# Reading a minibinder interface on a DUF4376 protein

The target is a DUF4376 domain-containing protein from Enterobacteriaceae, possibly one domain of the full protein. Its binding site is helical: one stretch offers small and nonpolar residues flanked by charges, and another presents two aromatic rings.

Target sequence: MTKTYLHAGISHSDTSEEYMTELGIDTDTRAAIMSQIDFEIAQDAVSAKKLRDAAVAAIKVTVSGKVFDGDEVAQGRMARAVAAAESATITTYQWKLADNSIAAVSLDELKQALALAFQAQSELWV

The starting design is a 64-residue minibinder that meets this site with helix 2, helix 3 and the loop between them.

Starting sequence: MSIEEKAEEFFEKYGDELKKNPEKGEVFMSAVIKFIREEGMTDEEEVAKFLRASLKEYLEFIKQ

The predicted pose of the binder on its target:
Amino acid sequence: MTKTYLHAGISHSDTSEEYMTELGIDTDTRAAIMSQIDFEIAQDAVSAKKLRDAAVAAIKVTVSGKVFDGDEVAQGRMARAVAAAESATITTYQWKLADNSIAAVSLDELKQALALAFQAQSELWV
Amino acid sequence: MSIEEKAEEFFEKYGDELKKNPEKGEVFMSAVIKFIREEGMTDEEEVAKFLRASLKEYLEFIKQ
């Protein structure tokens, strides 16, 4: 994201010392401009993290026509259920879908839903 | 043991297998599920945090 500053009513984005000196911007004024730009960059990083976290929280995935929640908590539930199934030979689950309905789902459906949710999260973290 | 330490242990156990299949997410997910079971991780929030930490390291691993 390109940051800008105003000088004599005109917007600029070049923050090099040479450019700002040619505009007539003194050292103290440049330092103040750079400090405000640094603050805005830090706020953009906070905002980007919030957007990424919101996108992860909104992950939903579809398997066999069923829409699963795919956020981090849902992934934990799916992963725990899948891991436990190997010990207990469980092959079906009563599962709360994204619309809050309860459906019978298979172990294979949970595995697929988890894989899709995990992949969706990985794509948001590139 | 911290979540970060569990992720380190995971890669100690399964890193060689992941290196053979560096961009195959199925191999990664299968190993993660196996590790969760082996470690007896039964708390859903703990599992979610472990998945997050492991995914973060895995993505950095495959960039190399």

The structures here are computed rather than measured, so every effect on binding is a prediction. Each candidate is made from, and compared with, the best design so far, called the template.

## Helix 2 and the salt bridges

A quick pass on I36L predicts a loss of binding. The binder's Ile36, in helix 2, rests against target Ala83, whereas the leucine candidate has no reliable placement. Leucine is the same size but branches farther from the backbone, so shape may matter here.

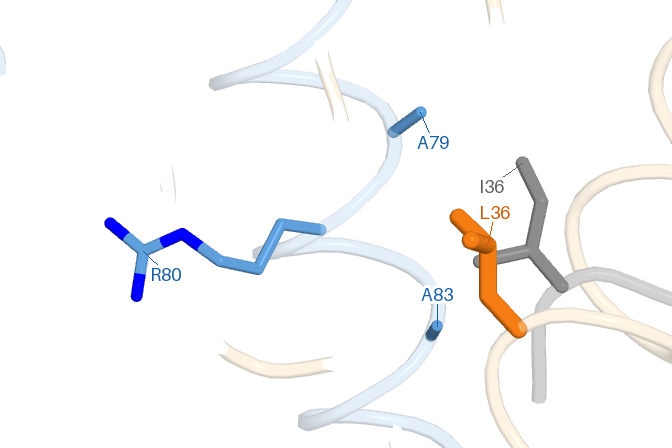
I36L beside target Ala79, Arg80 and Ala83, with the old side chain gray, the new one orange and target residues blue. In every panel, a dashed line is a polar contact in that particular model; some don't hold up in repeat predictions, and the text doesn't count them.

Once R52K is introduced, the modelled interaction weakens. The binder's Arg52, in helix 3, forms a salt bridge with target Glu72 and lies against target Trp125. Lysine keeps the charge, yet the pose becomes uncertain, suggesting that arginine's broad, flat guanidinium group also counts.

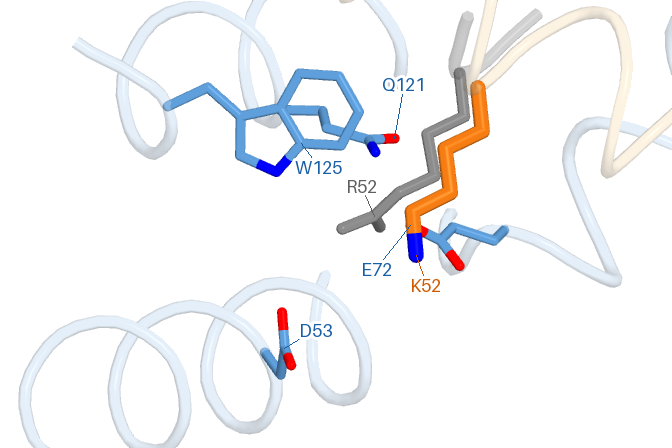
R52K with target Asp53, Glu72, Gln121 and Trp125.

Under I33L, predicted binding is worse. The binder's Ile33, in helix 2, covers a nonpolar patch of target Ala79, Val82 and Ala83. Leucine yields no dependable pose, so being hydrophobic is apparently insufficient.

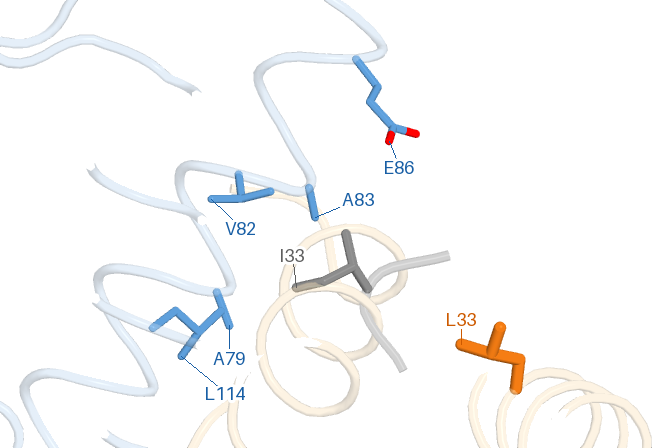
I33L laid onto the template's pose, near target Ala79, Val82 and Ala83.

Here I33H sharply lowers predicted binding. The binder's placement becomes unclear, but histidine's flat, polar ring is plausibly a poor partner for the methyl groups that isoleucine covers.

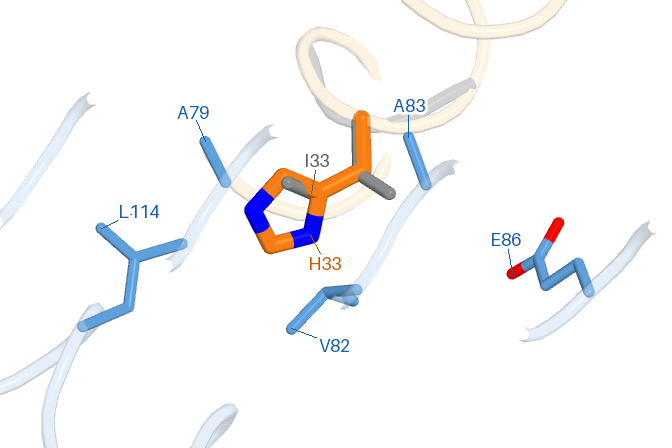
I33H laid onto the template's pose, near target Ala79, Val82 and Ala83.

On a quick pass, I33V seems to hurt modelled binding. Valine retains isoleucine's branching but is one carbon smaller, and may fill the patch less completely. Without a settled pose, that remains an inference.

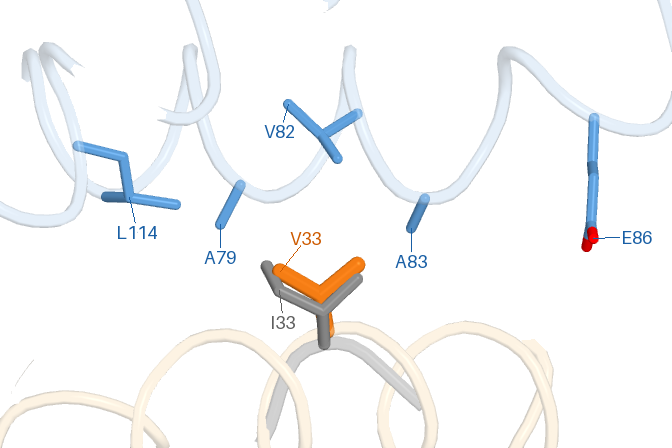
I33V with target Ala79, Val82 and Ala83.

Once R37S+R52S is introduced, the interaction is expected to weaken. In the template, helix 2's Arg37 pairs with target Glu86, as binder Arg52 does with target Glu72. Short, neutral serines can form neither salt bridge, and the docking becomes uncertain. The two mutations' costs cannot be separated.

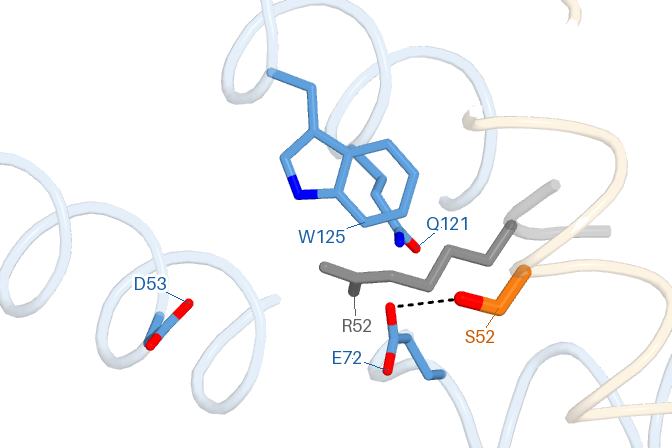
R52S with target Asp53, Glu72, Gln121 and Trp125.

## Around target Gln75 and Phe118

Under L51S, computed binding is far worse. The binder's Leu51, in helix 3, leans on target Gln75, and the serine candidate cannot be placed reliably. Such a short side chain may leave a gap between the helices.

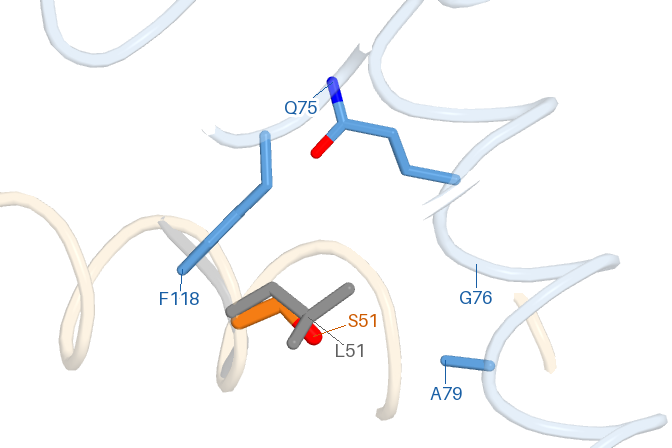
L51S laid onto the template's pose, near target Gln75, Gly76, Ala79 and Phe118.

Here F28L keeps predicted binding about steady. Both phenylalanine and leucine reach target Phe118 from helix 2, so this contact does not seem to require a second ring. The template keeps Phe28.

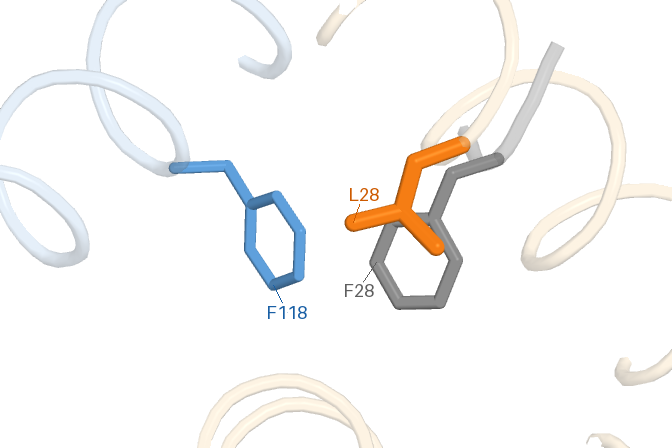
F28L beside target Phe118.

## The loop and the adjoining helices

A quick pass on T42Q+A48S predicts little change in binding. The binder's loop residue Thr42 makes a backbone hydrogen bond with target Arg80, which Gln42 only grazes. In helix 3, Ala48 scarcely meets target Glu72 and Gly76, while Ser48 hydrogen-bonds to the Glu72 backbone. The loss and gain may cancel, or both may be minor. Neither mutation is kept.

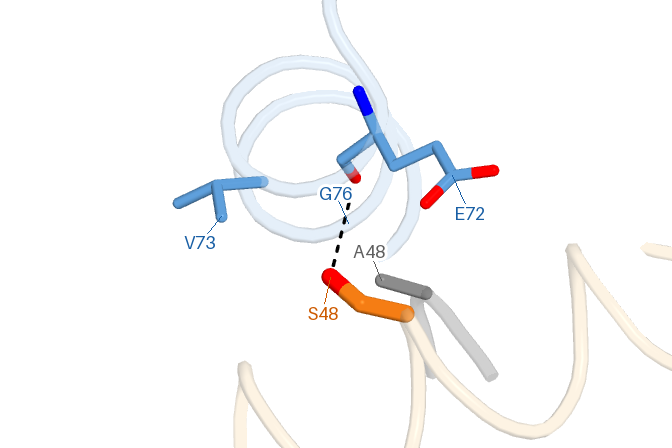
A48S with target Glu72, Val73 and Gly76.

Once I36V+T42Q is introduced, the modelled interaction weakens greatly. The mutations alter the binder's partners for target Ala83 and Arg80, and no trustworthy pose emerges. Since T42Q is tolerated alongside A48S, the shortened Ile36 is the likelier cause, though I36V is not tested alone.

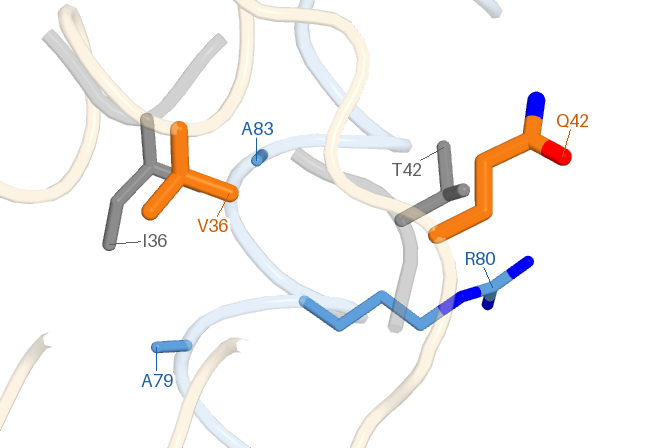
I36V+T42Q with target Ala79, Arg80 and Ala83.

Under A48E, predicted binding is much worse. A negative charge replaces the binder's small alanine next to target Glu72. Repulsion is a reasonable explanation, although the pose is too uncertain to show it.

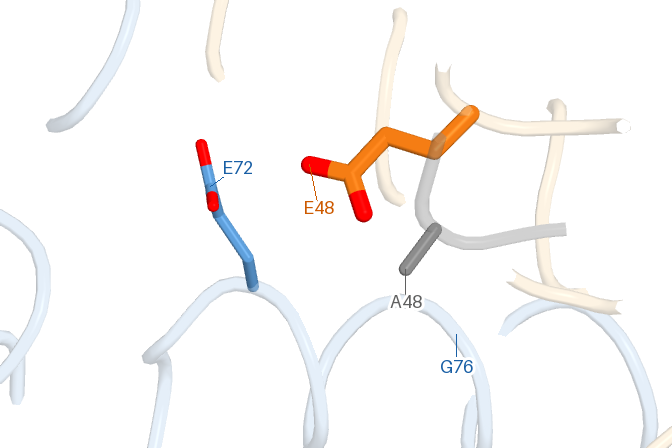
A48E laid onto the template's pose, near target Glu72 and Gly76.

Here S30N+V47I raises predicted binding. In helix 3, Val47 sits against target Gly76, and the longer Ile47 keeps that contact while reaching target Arg80. Binder position 30, in helix 2, has no lasting target contact before or after. The added packing may explain the gain, but neither mutation is isolated. Both enter the template.

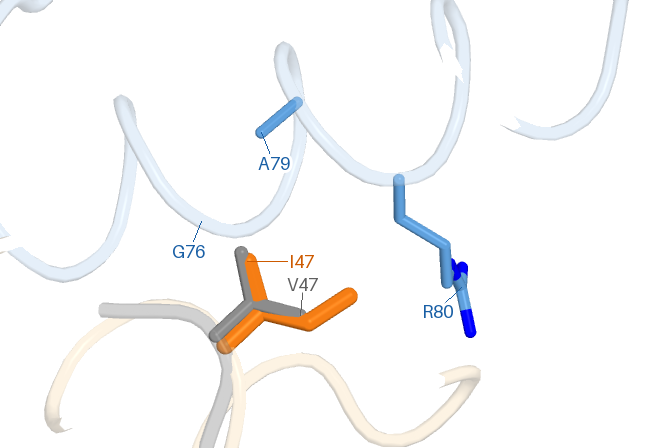
V47I with target Gly76, Ala79 and Arg80.

On a quick pass, A48R seems neutral for computed binding. The binder's Arg48 settles against target Glu72 and Val73, which alanine merely brushes. Tolerance of so large a residue suggests that glutamate's problem is charge more than bulk, although the templates differ. Ala48 stays.

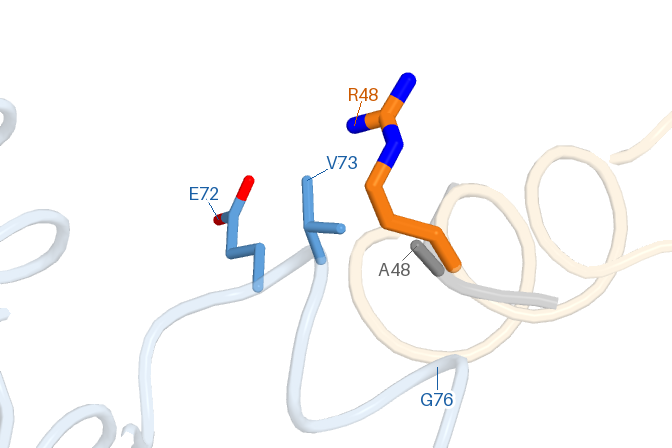
A48R with target Glu72, Val73 and Gly76.

## The aromatic face and its neighboring patch

Once L51N is introduced, the predicted interaction strengthens. Binder position 51 trades target Gln75 for Phe118, and binder Met29 gains contact with target Lys111. Meanwhile, binder Arg37 loses its packing against target Glu86, as does binder Leu55 against target Phe118 and Ser122.

Serine fares badly here on the earlier template, so polarity alone is an unlikely explanation. Asparagine's greater reach may let the interface resettle, but these mixed changes do not fully explain the gain. Asn51 joins the template.

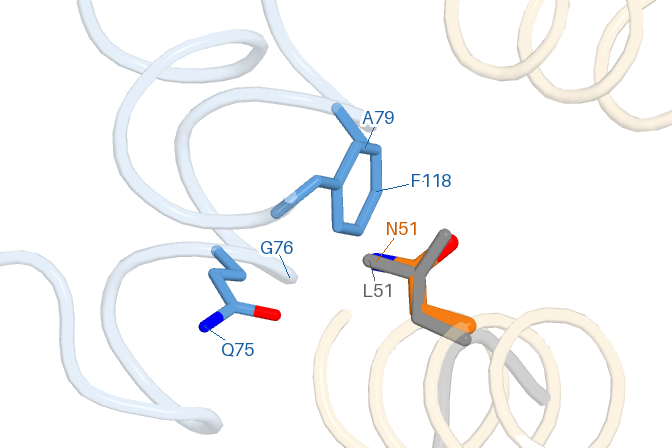
L51N with target Gln75, Gly76, Ala79 and Phe118.

Under G25M, modelled binding is better. The binder's Gly25 has no side chain and no consistent target contact, while methionine extends from helix 2 onto target Phe118 and Gln119. It probably buries more surface and may also steady the helix, since glycine is a poor helix former. Met25 is carried forward.

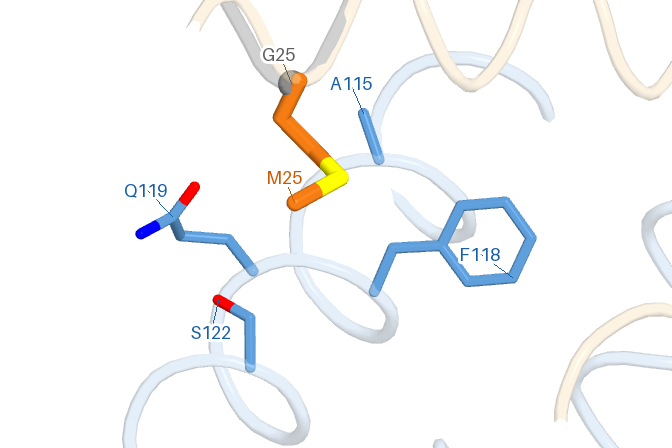
G25M with target Ala115, Phe118, Gln119 and Ser122.

Here L59N leaves expected binding roughly level. In helix 3, Leu59 touches target Ser122 and Trp125; asparagine gives up the tryptophan but keeps Ser122 and hydrogen-bonds to it. Elsewhere, binder Leu55 regains target Phe118, and binder Arg37 loses a hydrogen bond to the backbone of target Ala83. The exchanges appear to balance, and the template retains Leu59.

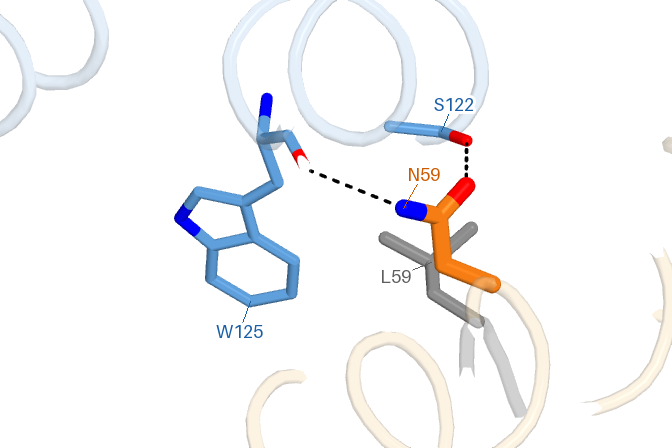
L59N with target Ser122 and Trp125.

A quick pass on I33R predicts a large loss of binding. The binder adopts a different pose, with Arg33 against target Trp125 and near the like charge of the target's own Arg52. The nonpolar patch that Ile33 covers probably cannot accommodate a long, charged side chain. The mutation is dropped.

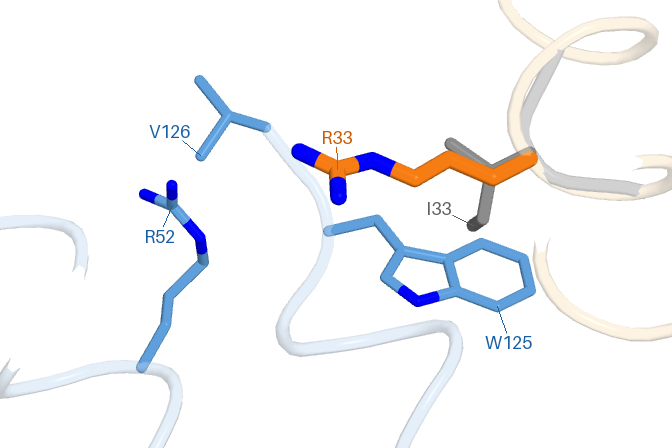
I33R with the template laid onto the new pose, near target Arg52, Trp125 and Val126.

## The interface as a whole

The best design carries G25M+S30N+V47I+L51N and is predicted to bind far better than the starting design, with a confidently modelled interface.

Final sequence: MSIEEKAEEFFEKYGDELKKNPEKMEVFMNAVIKFIREEGMTDEEEIAKFNRASLKEYLEFIKQ

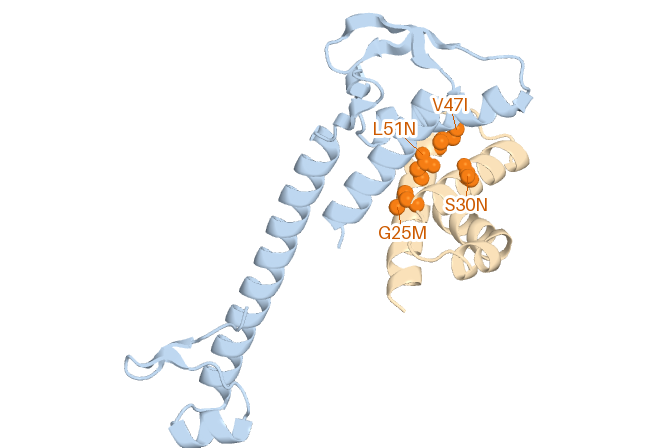
The final complex, with the target pale blue, the binder pale orange and the side chains of G25M+S30N+V47I+L51N as orange spheres.

On binder helix 2, the predictions favor isoleucine at positions 33 and 36, together covering target Ala79, Val82 and Ala83. Even close chemical relatives fare worse. Around target Phe118, they favor methionine at binder position 25 and asparagine at 51, alongside Met29 and either phenylalanine or leucine at 28. Binder Ile47, tested only with Asn30, extends the packing to target Arg80.

The predictions also favor complementary charges. Binder Arg52 pairs with target Glu72 and joins binder Leu55, Lys56 and Leu59 around target Trp125. Binder Arg37 and Glu44 form salt bridges with target Glu86 and Arg80, respectively, though their individual contributions are untested.

The binder changes predicted to be most costly, and so best avoided, are histidine or arginine at 33, glutamate at 48, serine at 51 and the pair I36V+T42Q. Positions 48 and 59 tolerate some variation, but a new contact there does not by itself improve predicted binding.